User: The target is the divalent-cation tolerance protein CutA from a Thorarchaeota archaeon: MKEYIIAITTCPEAESYKLAQILVDTKVCACVNIIPSVKSVYNWKGDIITDSEAILFIKTEARFEEMLKSVITKNHSYELPEFIVLKIESGSKDYLEWISANLLMPSS
The starting binder is a nanobody: QVQLVESGGGVVQTGDSLMLSCTVSGHISSINAMGWFRQTPRKQREFVAAIFGRNDLEIYGNSVKGRFTVSRDNAKNMVYLRMNSLKPEDTAVYFCAVKENPRGSVTSPERYDYWGQGTQVTVSS

This is the structural model for those sequences.
């Protein structure tokens, strides 16, 4: 059975559309949802930092995980872009097949 | 104490090439970005180029893409900016900078921790 994933990265909101277009254009993923207006809170050198960002929800097959990470790294403006993967437990058959049909190397 | 010193600025003619150098002294994180910014008297600092990450990824501002090349020597803690096909619009004070926080865009000047004092580049017609 094919395994489907959501990969998650964050970026500045102003860069989110261009990064999403690159990802979809390379066909390492089928779809990117852009979630704007995200507050990211973290510690840096003892201070609590609050950043405004967008989250990209990236839908693809598990076999593309490493290629997707590479494309993100090469096109991202952070030194250490977030890259986290969630397994899709289930989904509608037709939607998951649509994901597979829109990838660089469709699985049979 | 981290210090950045730019060199290589000067007066050149339209169409000329120039190479800027920046020496970084002091201790910095092995994960970092090194960037070049420029400023004219009436404008905010403009992003020019950055080199970052383990594989020396490069990003360029739209006004310099295809004409400028950023590079660095991590063993010597030096960063370079080769400027080709210079135009009068490239006239500015050029600053090098270092960013240690791995989050935040390398194109955002407010994300940079250490700054040089700048070197003047003047391009005559």
């Amino acid at each position: 059975m094919k395994e489907y994933i959501i990969a998650i990265t964050t970026c500045p909101e102003a860069e989110s559309y261009k990064l999403a277009q690159i990802l979809v254009d390379t066909k390492v993923c089928a779809c990117v949802n852009i979630i704007p207006s995200v507050k990211s809170v973290y510690n840096w050198k003892g201070d609590i930092i609050t950043d405004s960002e967008a989250i990209l929800f990236i839908k693809t097959e598990a076999r593309f995980e490493e290629m997707l990470k590479s494309v993100i790294t090469k096109n991202h403006s952070y030194e250490l872009p977030e890259f986290i993967v969630l397994k899709i437990e289930s989904g509608s058959k037709d939607y998951l097949e649509w994901i597979s049909a829109n990838l660089l190397m469709p699985s049979s | 104490q981290v210090q950045l010193v730019e060199s290589g600025g000067g007066v050149v003619q339209t169409g000329d090439s120039l190479m800027l150098s920046c020496t970084v002294s002091g201790h910095i994180s092995s994960i970092n970005a090194m960037g070049w910014f420029r400023q004219t008297p009436r404008k905010q600092r403009e992003f020019v180029a950055a080199i970052f990450g383990r594989n020396d990824l490069e990003i360029y501002g739209n006004s310099v893409k295809g004409r400028f090349t950023v590079s660095r020597d991590n063993a010597k803690n030096m960063v370079y900016l080769r400027m080709n096909s210079l135009k009068p619009e490239d006239t500015a004070v050029y600053f090098c900078a270092v960013k240690e926080n791995p989050r935040g865009s390398v194109t955002s000047p407010e994300r940079y921790d250490y700054w040089g004092q700048g070197t003047q580049v003047t391009v005559s017609s």
Where does it sit?

Reply: On the target's H76–E82 loop, nearby strand residues Y42, W44 and D51, and helix residues including E15 and T73. The structures and binding outcomes here are all computed, not measured. Numbering is sequential along each chain, not an antibody scheme. Each variant mutates the parent, the best nanobody so far.

User: In CDR3, R103 packs on target Y42 and forms a salt bridge with E53, while R111 pairs with target D51. Is predicted binding up, down or flat after R103→W and R111→K?

Reply: Down, with no reliable pose. Tryptophan drops a positive charge and lysine shortens another's reach, so either could weaken pairing with those acids.

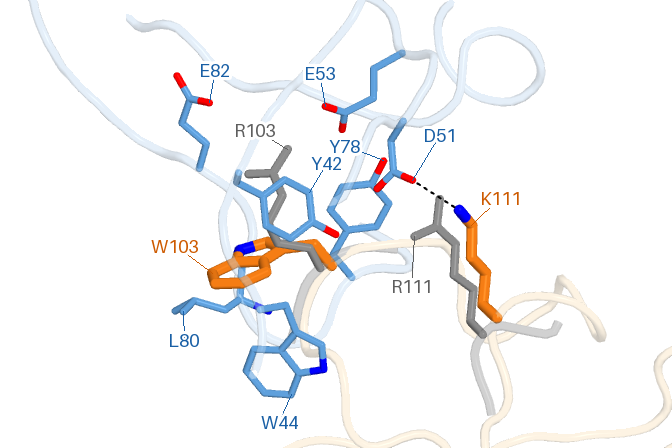
R103→W and R111→K near target Y42, D51 and E53, with old side chains gray, new ones orange and target residues blue. Dashes in these pictures mark polar contacts in a single prediction; the text counts only contacts that most of the models share.

User: A33 in CDR1 rests against target E79 and makes a backbone hydrogen bond to it. S105 in CDR3 hydrogen-bonds to target E15 and S77. Is A33→K with S105→Y enhancing, neutral or detrimental?

Reply: Strongly detrimental in the prediction, and the placement is uncertain. Both small residues become large, so either may crowd the interface.

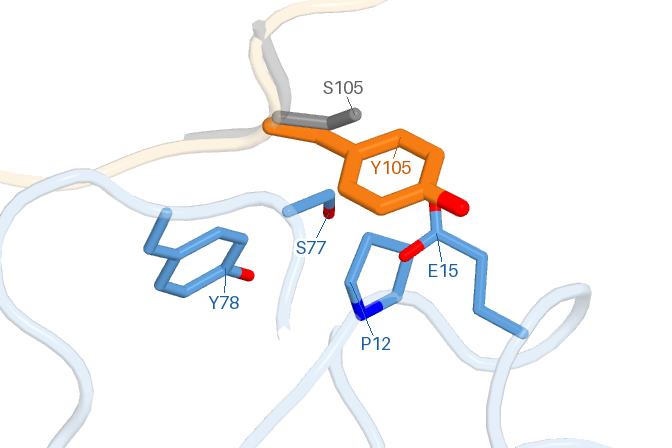
S105→Y laid onto the parent's pose, near target E15 and S77.

User: P102 in CDR3 packs on target W44 and L80, with backbone hydrogen bonds to E79 and L80. Would P102→S with S105→I compromise the hold?

Reply: Yes, the predicted hold is far weaker, with no dependable pose. Losing proline may loosen the loop, and isoleucine lacks serine's hydrogen-bonding hydroxyl.

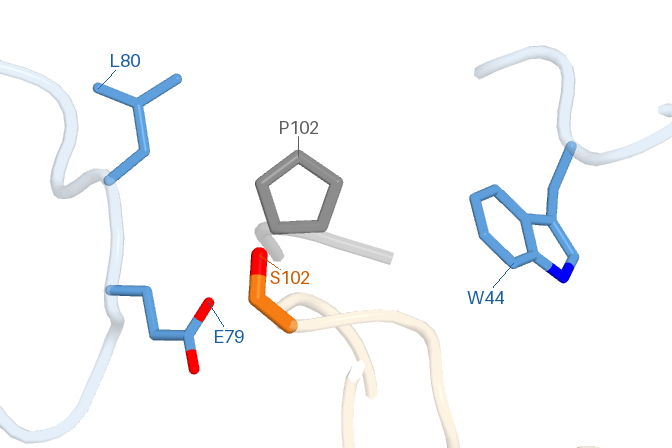
P102→S near target W44, E79 and L80.

User: F52 in CDR2 lies against target Y78 and E79. Where does F52→H stand relative to the parent?

Reply: Far behind in predicted binding, and it cannot be placed reliably. This mutation comes alone, suggesting that a smaller, more polar ring cannot replace phenylalanine's packing.

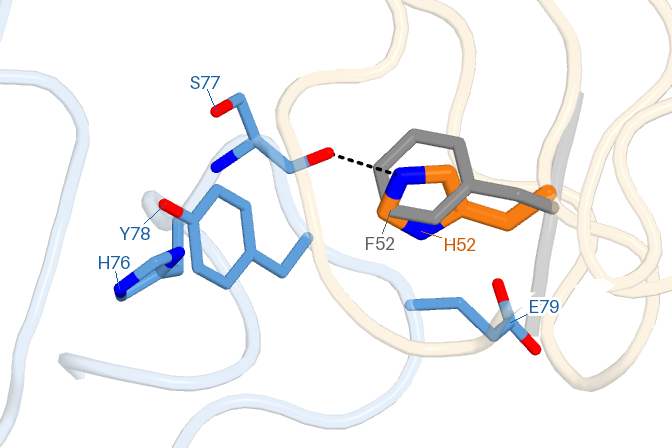
F52→H near target Y78 and E79.

User: L57 in CDR2 packs on target T73, and G104 in CDR3 grazes target S77 and Y78. Would L57→R with G104→M improve our hit?

Reply: Yes, a predicted improvement, and it becomes the parent. R57 packs on target K74 and hydrogen-bonds to the backbone of T73, K74 and H76, while M104 makes only glancing contacts. Binder G53 and T107 gain hydrogen bonds to target E79 and E15 respectively, though R103 loses its salt bridge. Arginine plausibly suits the exposed carbonyls at the helix end, but neither mutation is tested alone.

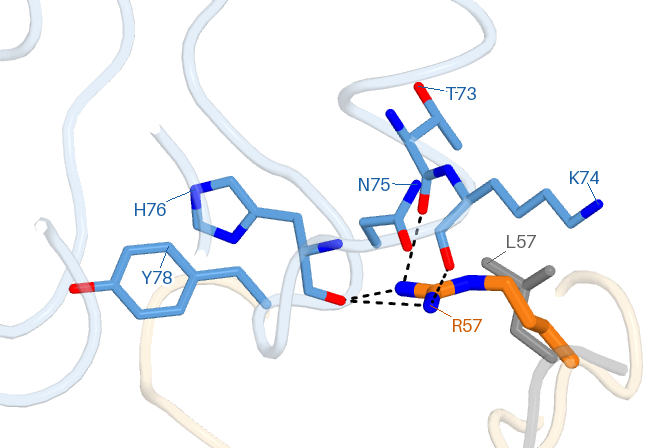
L57→R near target T73, K74 and H76.

User: Binder R103 now only brushes target Y42, Y78 and L80. Does R103→W with R57→S, at that helix end, improve binding over the parent?

Reply: No, predicted binding declines sharply, leaving the pose in doubt. Serine is probably too short for arginine's backbone bonds, and tryptophan may also fit poorly.

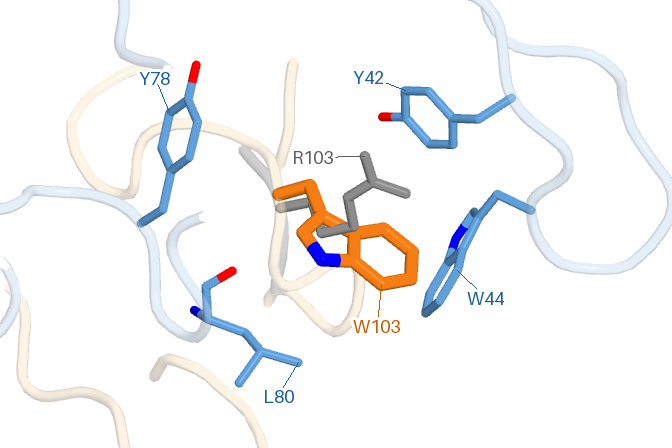
R103→W near target Y42, Y78 and L80.

User: T107 in CDR3 hydrogen-bonds to target E15. Up, down or flat after T107→L?

Reply: Up, by prediction, so this is the new parent. Leucine packs on E15 instead. Covering the glutamate's nonpolar stem may be worth more than an exposed hydrogen bond that competes with water.

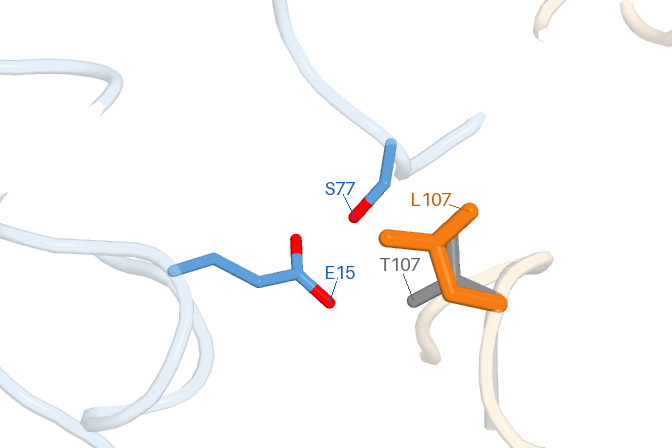
T107→L near target E15 and S77.

User: I31 in CDR1 packs on target E79, and binder S105 now touches target Y78 alongside its hydrogen bonds. How would you classify I31→V with S105→K?

Reply: Highly detrimental to computed affinity, with no trustworthy pose. Lysine could in principle pair with target E15, but may be too long here. Valine may also lose some packing.

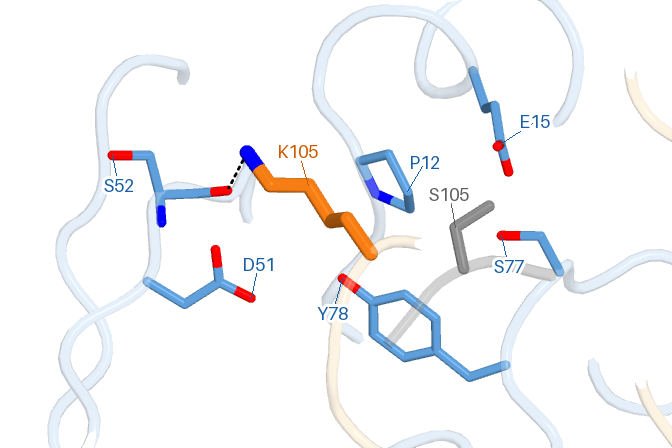
S105→K near target E15, S77 and Y78.

User: Would F52→Y with S105→E, both replacing residues that touch target Y78, compromise the hold?

Reply: Yes, severely, according to the prediction, which settles on no clear pose. Glutamate may repel target E15, and tyrosine's added hydroxyl may lack room.

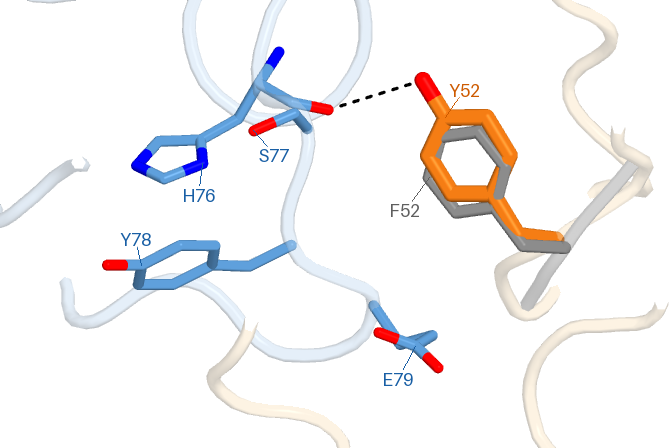
F52→Y near target Y78 and E79.

User: N101 in CDR3 hydrogen-bonds to target Y42 and packs on W44, while binder L107 covers target E15. Where does N101→G with L107→F stand?

Reply: Far behind the parent in modelled binding. G101 loses the hydrogen bond and hardly reaches W44, while F107 packs on E15 and S77. Other contacts shift, with binder P102 losing its packing on target L80. Glycine may slacken CDR3, though phenylalanine could share the blame.

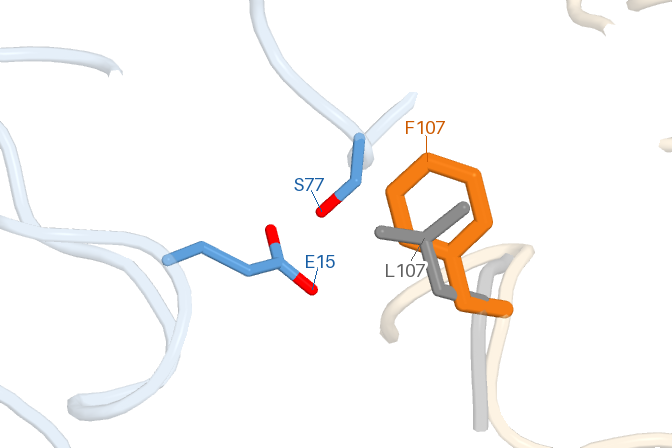
L107→F near target E15 and S77.

User: Binder P102 packs on target W44, E79 and L80, and S105 still bonds to target E15 and S77. Would P102→D with S105→Y improve our hit?

Reply: No, a large predicted setback, without a credible pose. Aspartate brings charge to a largely nonpolar patch beside acidic E79, and tyrosine may again be too bulky.

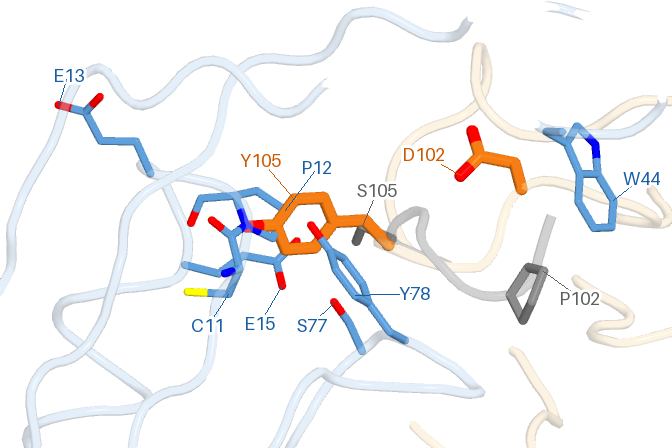
S105→Y and P102→D laid onto the parent's pose, near target E15, W44 and S77.

User: Binder R57 bonds to the backbone of target T73 and H76 and packs on K74, while R103 rests on target Y42. Does R57→E with R103→K improve binding?

Reply: No, predicted binding declines. K103 keeps the Y42 contact, but E57 only skims K74. Glutamate cannot donate hydrogen bonds to carbonyls, which is the likelier cause.

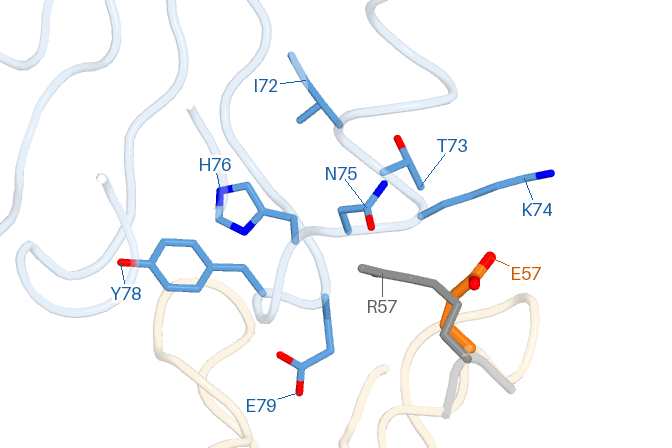
R57→E near target T73, K74 and H76.

User: Binder M104 lightly touches target Y42, I49, D51, S77 and Y78, and R111 pairs with D51. Up, down or flat after M104→F and R111→N?

Reply: Down in the prediction. F104 packs on I49, but N111 has no lasting contact. The added packing may not repay the lost salt bridge.

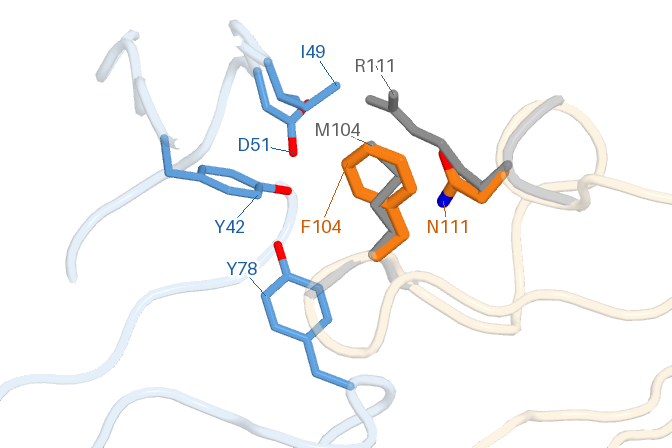
M104→F and R111→N near target I49 and D51.

User: How would you classify N101→M, replacing the asparagine that bonds to target Y42 and packs on W44?

Reply: Detrimental to predicted affinity. Methionine packs on both rings but loses the hydrogen bond, suggesting that nonpolar contact alone falls short here.

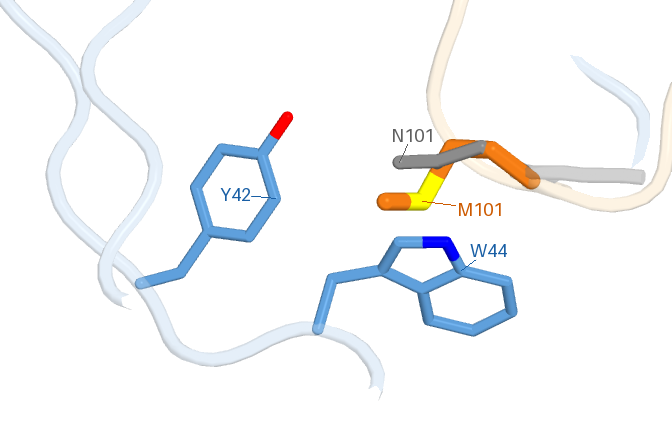
N101→M near target Y42 and W44.

User: K99 in CDR3 pairs with target E79 in the starting design but has no stable contact in this parent. Would K99→P compromise the hold?

Reply: Yes, the expected hold is much weaker. P99 has no stable contact either, and binder N32 even gains a hydrogen bond and packing with E79, so contacts don't explain the result. Proline may distort the base of CDR3.

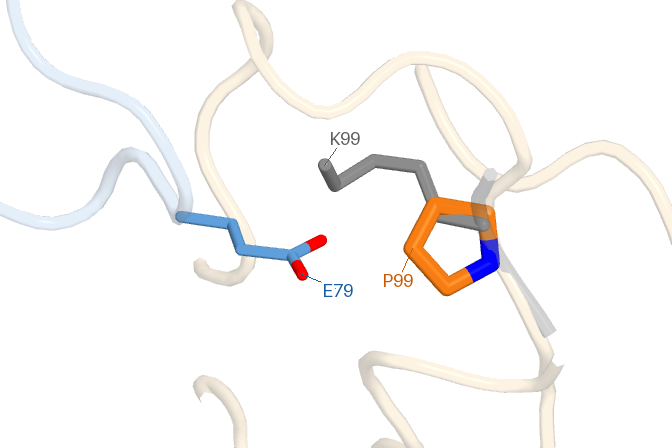
K99→P with target E79.

User: Binder V106 packs on target S77 and pairs with its backbone, as P102 does with target E79 and L80. Where does P102→Y with V106→R stand?

Reply: Far behind the parent in predicted binding, with its placement unresolved. Either larger side chain might push the paired backbones apart.

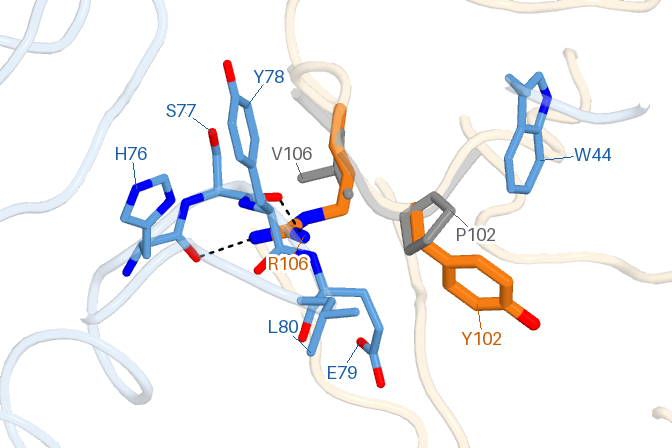
P102→Y and V106→R near target W44, S77, E79 and L80.

User: N32 in CDR1 just grazes target E79, and D56 in CDR2 has no consistent contact. Would N32→S with D56→G improve our hit?

Reply: Yes, a predicted improvement, and both carry forward. S32 hydrogen-bonds to E79, while G56 stays off the target. Binder R54 gains a salt bridge to E79, and S29 and R103 gain hydrogen bonds to target K45 and the L80 backbone respectively, though binder I59 leaves S77. Serine may fit better, or removing aspartate may free R54; their shares cannot be separated.

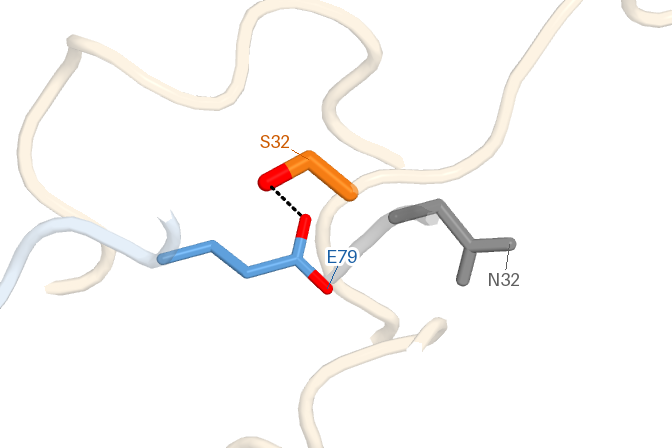
N32→S with target E79.

User: Which design is best overall?

Reply: That last variant, carrying N32→S, D56→G, L57→R, G104→M and T107→L: QVQLVESGGGVVQTGDSLMLSCTVSGHISSISAMGWFRQTPRKQREFVAAIFGRNGREIYGNSVKGRFTVSRDNAKNMVYLRMNSLKPEDTAVYFCAVKENPRMSVLSPERYDYWGQGTQVTVSS
It is predicted to bind far better than the start, with a confidently modelled interface.

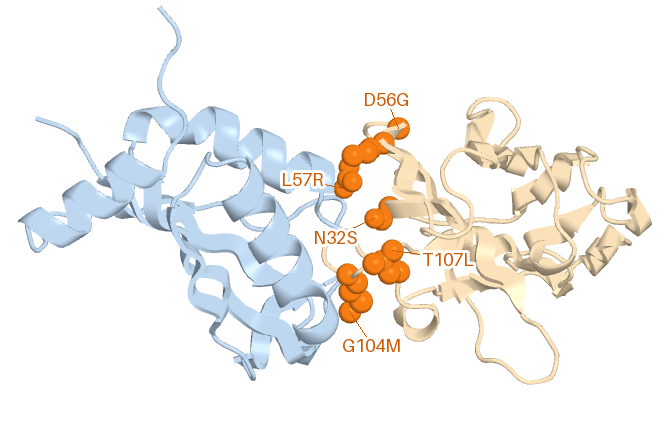
The final complex, target pale blue and binder pale orange, with side chains that differ from the start as orange spheres.

User: What does this target want from a binder?

Reply: The predictions favor a CDR3 that pairs with the backbone of target S77, E79 and L80, using compact P102 and V106, with small, polar S105 bonding to target E15 and S77. Every replacement at these three binder positions fares much worse, though always alongside another mutation.

Single mutations give firmer support to phenylalanine at binder position 52 against target Y78, hydrogen-bonding asparagine at 101 against Y42 and W44, and leucine at 107 over E15.

Around that core, the favored design offers R57 to the target's helix-end carbonyls, S32 and R54 to target E79, R111 to D51, and E100 and S29 to K45. The predictions argue against proline at binder position 99 and, less directly, against bulk or charge at 102 and 105, or giving up the arginines at 57 and 111.